User: The target is a tail assembly chaperone protein, or possibly one domain of it: MKKTYAVKPKTEIELQFEDGKSINITFGAAAIQHLITDFDGGLSEALESEYTELCARIIYSGSVEHEPEMSFDKAKQIVSNLDLETLTSIIEDFTDSLGKEKKAEIKELQKKSMMEFVTKKSI

The starting antibody Fv, numbered sequentially along each chain, is: VH: EVQLQQSGTVLARPGASVKMSCKASGYTFTSHYMHWVKQRPGQGLEWIGTIDPKYGTTSYNQKFKGKAKLTAVTSASTAYMEVSSLTNEDSAVYYCTRPWGGRSDRVSYWGQGTSVTVSS VL: DVLMTQTPLSLPVSLGDQASISCRSSQSLKILFLPAQVEWYLQKPGQSPKLLIYKALFRASGVPDRFSGSGSGTDFTLKISRVEAEDLGVYYCFQRFIPSTFGGGTKLEIK

A model of the two together, with the target as the first chain:
Amino acid sequence: MKKTYAVKPKTEIELQFEDGKSINITFGAAAIQHLITDFDGGLSEALESEYTELCARIIYSGSVEHEPEMSFDKAKQIVSNLDLETLTSIIEDFTDSLGKEKKAEIKELQKKSMMEFVTKKSI
Amino acid sequence: EVQLQQSGTVLARPGASVKMSCKASGYTFTSHYMHWVKQRPGQGLEWIGTIDPKYGTTSYNQKFKGKAKLTAVTSASTAYMEVSSLTNEDSAVYYCTRPWGGRSDRVSYWGQGTSVTVSS
Amino acid sequence: DVLMTQTPLSLPVSLGDQASISCRSSQSLKILFLPAQVEWYLQKPGQSPKLLIYKALFRASGVPDRFSGSGSGTDFTLKISRVEAEDLGVYYCFQRFIPSTFGGGTKLEIK
Repeated sequence: MKKTYAVKPKTEIELQFEDGKSINITFGAAAIQHLITDFDGGLSEALESEYTELCARIIYSGSVEHEPEMSFDKAKQIVSNLDLETLTSIIEDFTDSLGKEKKAEIKELQKKSMMEFVTKKSI
Repeated sequence: EVQLQQSGTVLARPGASVKMSCKASGYTFTSHYMHWVKQRPGQGLEWIGTIDPKYGTTSYNQKFKGKAKLTAVTSASTAYMEVSSLTNEDSAVYYCTRPWGGRSDRVSYWGQGTSVTVSS
Repeated sequence: DVLMTQTPLSLPVSLGDQASISCRSSQSLKILFLPAQVEWYLQKPGQSPKLLIYKALFRASGVPDRFSGSGSGTDFTLKISRVEAEDLGVYYCFQRFIPSTFGGGTKLEIK
């Protein structure tokens, strides 16, 4: 029996700066793999982090295909200059790029965190 | 255990500067941001700014730009705040605080506060 | 900057009452289905503030389950199901995006 797989286009973002330069970001398998490799705890720890940190990891890992000079330091500097709307839009675009199954997994992880919170874990 | 130990009470004259410290222990100093918070007597909390001690990068409440200066010395695990050109409006308790960091670190820690009194 | 407006400013209660404190942001803090970056703090008399709730919804370590947080977008609520004497003090909401902002505070006090 022939199997068919739908192929979703990668999410692409361009960050334009006042000096006319741009940074290109692609949210796909390479970004996810870079995030898992370069940060302890991978995707789940990143999503449970404070959102300035999450955004910096997303920008850094999403730049791996196009921006050989990107560093985590540069990504943090970029995030420190973002307004709220831009920061949240980047996180939304990344989250949407993960697909249906991964989004459901994230929602379950958030429920699990609430359950652990309620069970009176020792500090 | 995590502790933020702040420097002692300051009595200052108008126009002077004060530099206060916040010594961190019980965690990796560079792993978390440090916020500084002002509280005037009988008043609420006001965010002054934040420092990333790993890189020395800072962000300020616009109200405190030029008034407050945040620094950190990683070898001493100590954050500093200098408040300049003191007026009566700068009389307050100043807190350092290390915010929560992630799923496994769901606690904020606060220093005991540094009281600054500016009198003529 | 995001303004955080708390109501009420003062909340007189009897011990054992339910208490509810509201915080409204001047712009949306919504990020799809992810929790908002809003925190709640309690400052007891003579003490430094203590984190109660992070990401609008989750109790910090060691916080009793009578405390709960809710809300998204612009409207956030802290509830205390049964007020105890140790809960008295001033409650602050806080949005953690830079530049960060505290609400004005809500004093929980005995009638």

Reply: Every structure and binding outcome here comes from computed predictions, not from measurement.

User: Could VL F97L boost the binder's affinity for the target?

Reply: No, it is predicted to reduce binding sharply. F97, in CDR-L3, rests against the target's Y51, L84, L87 and T88, whereas the leucine variant cannot be placed reliably on the target. This largely hydrophobic patch probably needs the broad aromatic ring. The starting design remains the current lead.

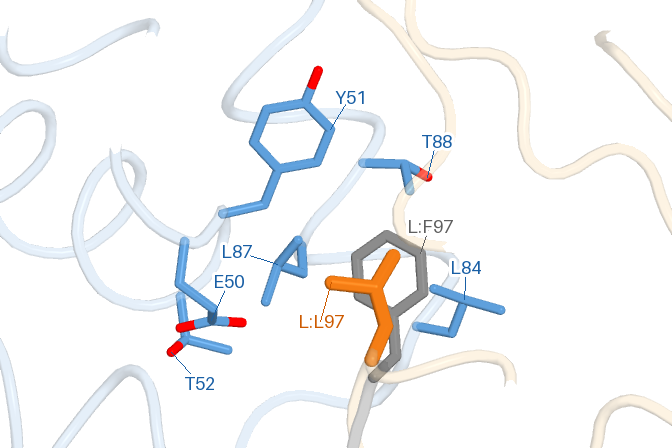
VL F97L near target Y51, L84, L87 and T88, with the old side chain gray, the new one orange and target residues blue. The close-ups each come from a single predicted structure, whose polar contacts are dashed; some don't hold up in repeat predictions, and the text doesn't count them.

User: After VL F33D, does binding go down?

Reply: Yes, predicted binding goes down. In CDR-L1, F33 lies against target T95, K103, I106 and K107. Aspartate trades that packing for a salt bridge to K107, which apparently cannot replace a ring covering isoleucine and the lysines' hydrocarbon stems.

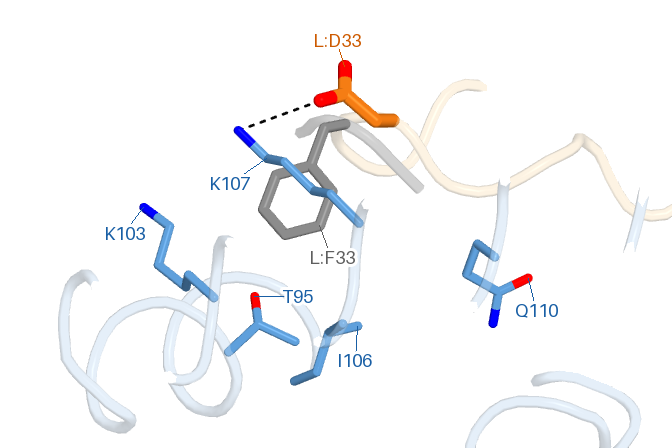
VL F33D with target T95, K103, I106 and K107.

User: Would VH T57V hurt the binder's grip?

Reply: No, predicted binding holds steady. T57, in CDR-H2, has no consistent contact with the target. Valine reaches target K76 and Q77, but touching these polar side chains seems to add little, and the mutation is not kept.

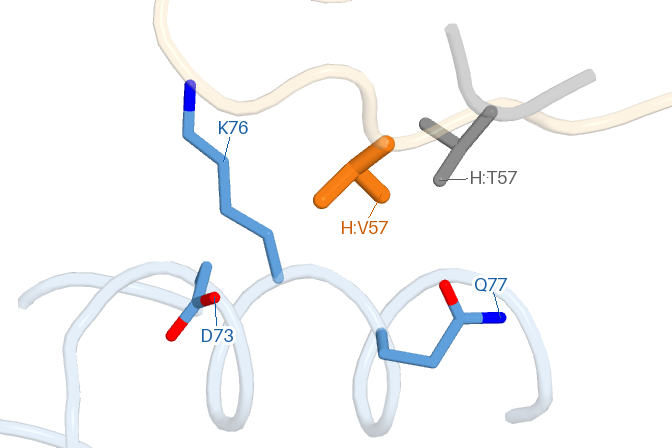
VH T57V with target D73, K76 and Q77.

User: Explain briefly how VL L34V changes binding.

Reply: It severely erodes predicted binding. L34, in CDR-L1, only grazes target Y51, I91, T95, I106 and Q110, yet valine leaves the complex without a dependable model. Such light contacts hardly explain the loss; leucine's shape may help seat the loop.

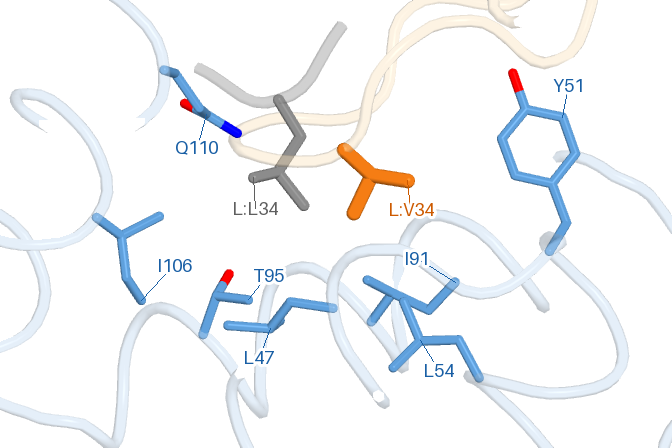
VL L34V among target Y51, I91, T95, I106 and Q110.

User: How does the VL I31V variant bind compared with the current lead?

Reply: It is predicted to bind far more weakly. I31, also in CDR-L1, nestles against target Y51, T88 and I91, and with valine no convincing binding mode emerges. Valine is just one carbon smaller, which suggests that this spot needs to be filled closely.

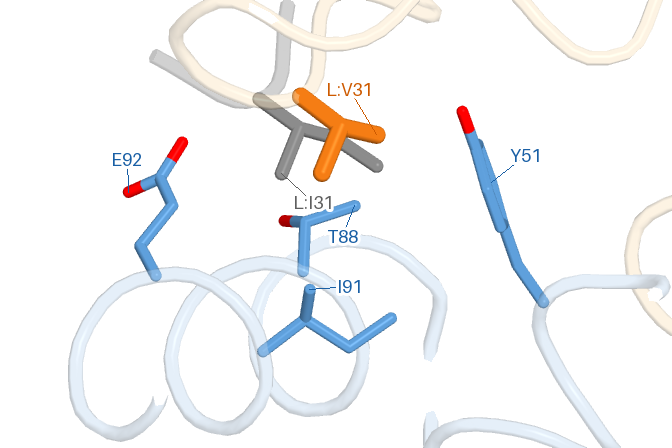
VL I31V with target Y51, T88 and I91.

User: Could VL Q37Y strengthen binding?

Reply: No, it is expected to weaken binding greatly. Q37, in CDR-L1, sits against target E50 and Y51, hydrogen bonding to E50 and the Y51 backbone. The tyrosine variant's position on the target is uncertain, perhaps because the bulky ring crowds this site.

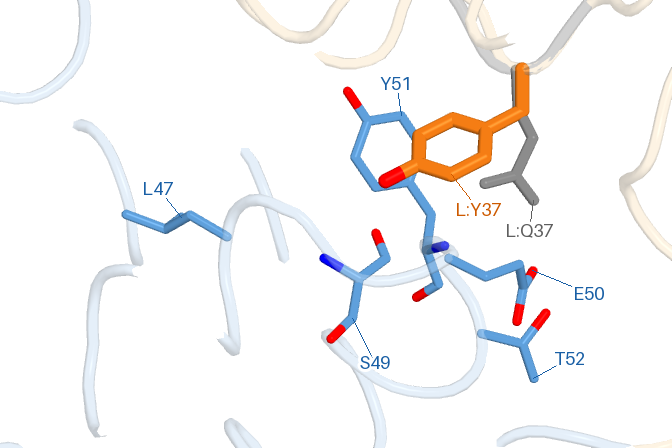
VL Q37Y, laid onto the earlier design's pose, with target E50, Y51 and T52.

User: Does binding drop with VL L29F?

Reply: Yes, the predicted drop is steep. L29, in CDR-L1, merely brushes target L84, and phenylalanine yields no trustworthy arrangement of the complex. That faint contact does not account for the result, though a larger side chain might distort the loop.

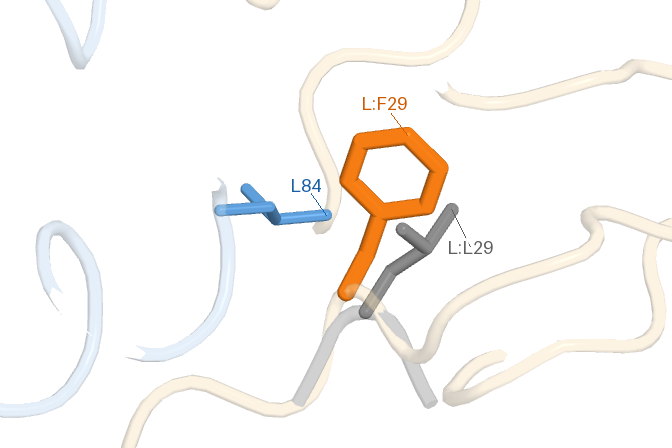
VL L29F beside target L84.

User: Would VL Q37P loosen the binder's hold?

Reply: No, it is predicted to improve it. Proline gives up glutamine's hydrogen bonds and its contact with target E50, but still presses on Y51. Elsewhere, VH R103 gains a salt bridge to target E45, while VL F97 loses contact with target Y51 and T88. The hydrogen bonds appear dispensable, and compact, rigid proline may steady the loop where tyrosine is too large. This variant becomes the current lead.

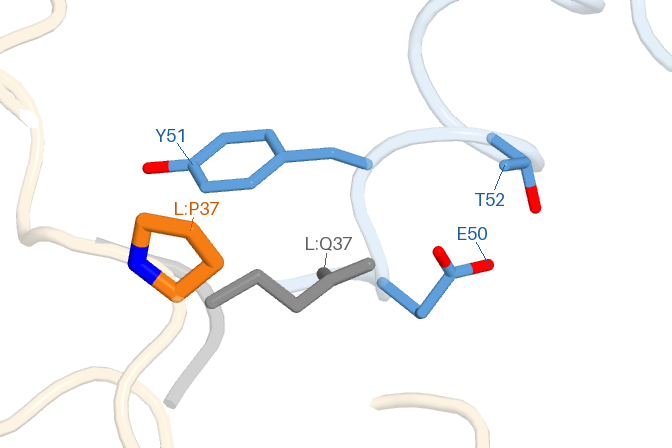
VL Q37P with target E50, Y51 and T52.

User: What does VH S104R do to binding?

Reply: It leaves predicted binding about as it is. S104, in CDR-H3, only skims target E45. Despite that nearby acid, arginine finds no lasting partner, so the added charge seems to go unused. The lead is unchanged.

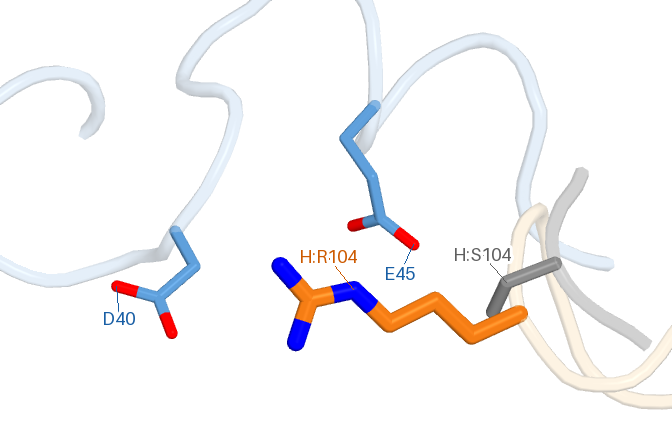
VH S104R near target D40 and E45.

User: Describe how VH P99L binds relative to the current lead.

Reply: It is predicted to bind much as the lead does. Neither residue at this CDR-H3 position makes steady contact with the target. Other contacts shift, with VH K54 meeting target D73 and VH R103 no longer packing on target E48, but there is no net benefit and P99 stays.

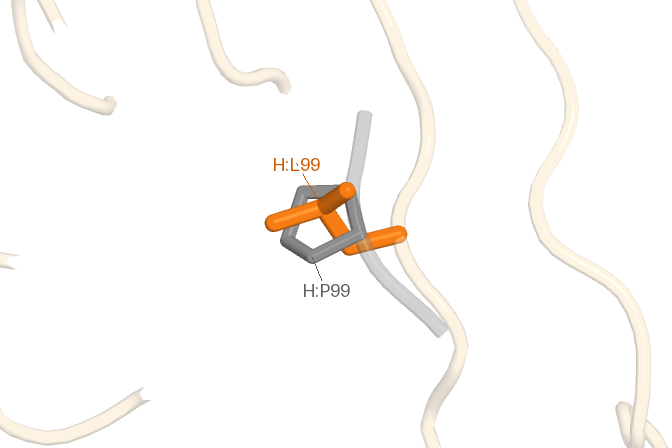
VH P99L, with no target residue close enough to draw.

User: Could VH T57N raise affinity?

Reply: No, predicted binding stays level. In the current lead, T57 lightly touches target S80 and N81, while asparagine settles against S80. As with valine, an extra contact here seems to matter little, so threonine remains.

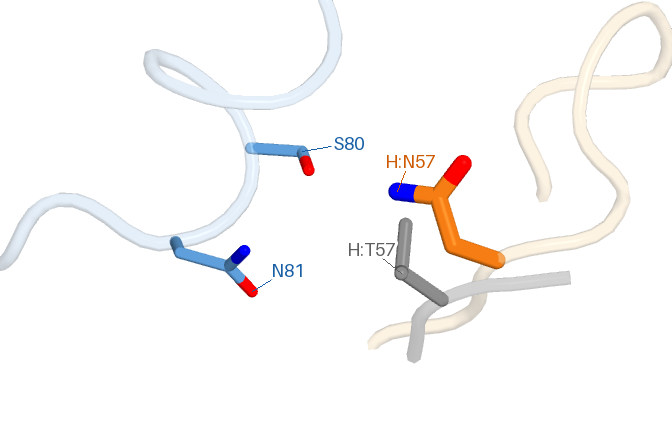
VH T57N with target S80 and N81.

User: Does binding fall after VH R103Q?

Reply: Yes, it is predicted to fall. R103, in CDR-H3, lies along target E45 and E48 and forms salt bridges with both, whereas neutral glutamine hardly reaches E45. The backbone hydrogen bond between VH G101 and target E50 also disappears. This acidic patch probably favors a long, positively charged partner.

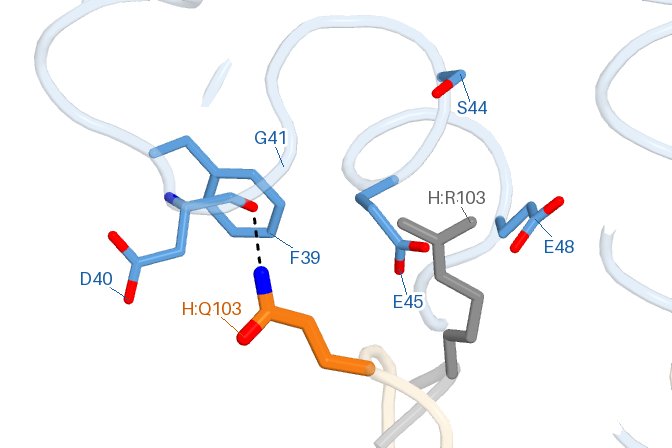
VH R103Q with target S44, E45 and E48.

User: Would VL L34M harm the binder's grip?

Reply: Yes, it is expected to weaken binding considerably. L34 now leans on target Y51, and methionine extends to L47 and T95 as well. However, VL I31 loses target T88, VL L32 loses target T95, and VL F33 loses target I106. The longer side chain may gain its contacts by unseating its neighbors.

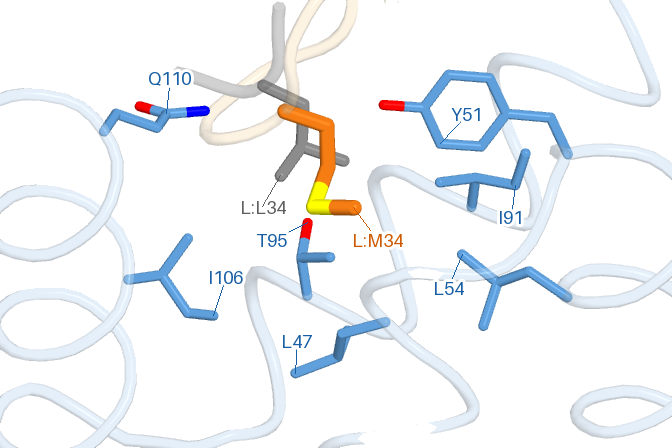
VL L34M among target L47, Y51, T95 and I106.

User: Briefly, how does VL P35F affect binding?

Reply: It cuts predicted binding drastically. The backbone of P35, in CDR-L1, hydrogen bonds to target Y51, and the phenylalanine variant has no well-defined placement. Proline may hold the backbone in position for that bond, or the aromatic ring may simply not fit.

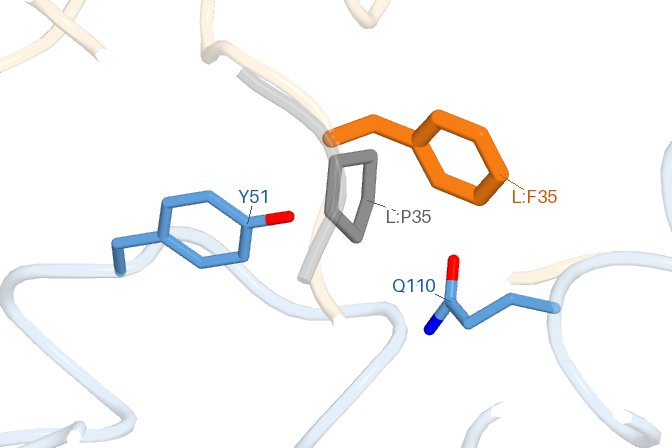
VL P35F with target Y51 and Q110.

User: How does VH Y55T compare with the current lead?

Reply: It is predicted to bind more tightly. Y55, in CDR-H2, hydrogen bonds to the backbone of target D73 and lies against K76 and Q77; threonine packs on D73 instead. VH D52 gains a salt bridge to target K76 and VH K54 meets target D73, although VH Y33 loses target T52. The smaller side chain may let the loop's charged residues approach their partners. This becomes the current lead, retaining VL Q37P.

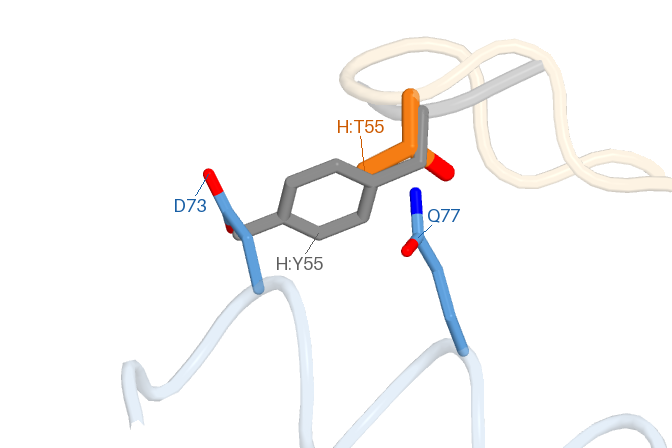
VH Y55T with target D73 and Q77, the old binder laid onto the new pose.

User: Could VL L34S improve binding?

Reply: No, a large loss is predicted. Leucine packs on target Y51, while small, polar serine gives no credible bound structure. Since valine and methionine also fare badly, the site seems to need leucine's particular shape as well as its hydrophobicity.

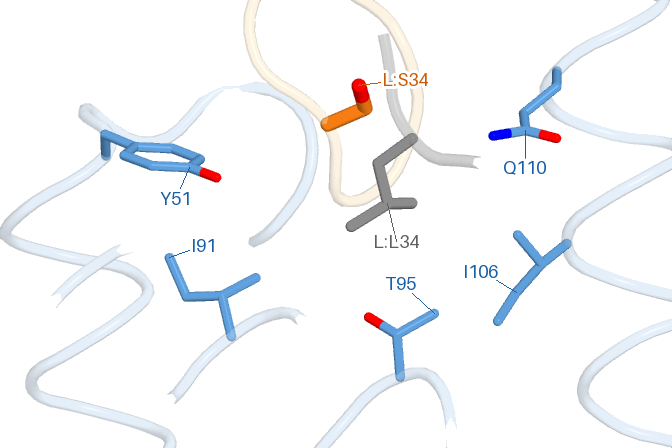
VL L34S among target Y51, I91, T95, I106 and Q110.

User: Which design is best overall, and what does this target want from a binder?

Reply: The best carries VL Q37P/VH Y55T. It is predicted to bind far better than the start, with moderate confidence in the modelled interface. Its sequence is: VH: EVQLQQSGTVLARPGASVKMSCKASGYTFTSHYMHWVKQRPGQGLEWIGTIDPKTGTTSYNQKFKGKAKLTAVTSASTAYMEVSSLTNEDSAVYYCTRPWGGRSDRVSYWGQGTSVTVSS VL: DVLMTQTPLSLPVSLGDQASISCRSSQSLKILFLPAPVEWYLQKPGQSPKLLIYKALFRASGVPDRFSGSGSGTDFTLKISRVEAEDLGVYYCFQRFIPSTFGGGTKLEIK

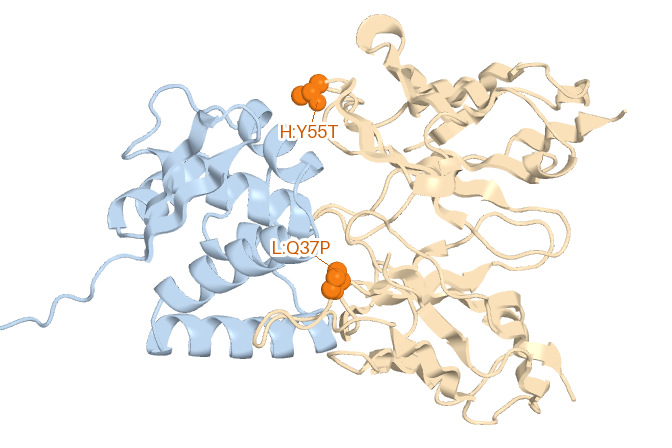
The whole final complex, with the target pale blue, the binder pale orange and side chains that differ from the start as orange spheres.

The predictions favor closely fitted hydrophobic side chains from VL. Around target Y51, that means VL I31, which also meets target T88 and I91, along with VL L34 and prolines at VL 35 and 37. They favor phenylalanine at VL 33, against target T95, K103, I106 and K107, and at VL 97, against target L84 and L87.

From VH, they favor complementary charge: R103 for target E45 and E48, D52 for target K76, and K54 for target D73, with a small threonine beside it at VH 55. VH D52 and K54 are supported only by their modelled contacts, since neither is mutated. The substitutions tried at VH 57, 99 and 104 make little difference.

The predictions argue against aromatic bulk at VL 29, 35 or 37, even conservative replacements at VL 31, 34 or 97, trading the VL F33 ring for a salt bridge, and removing the charge at VH 103.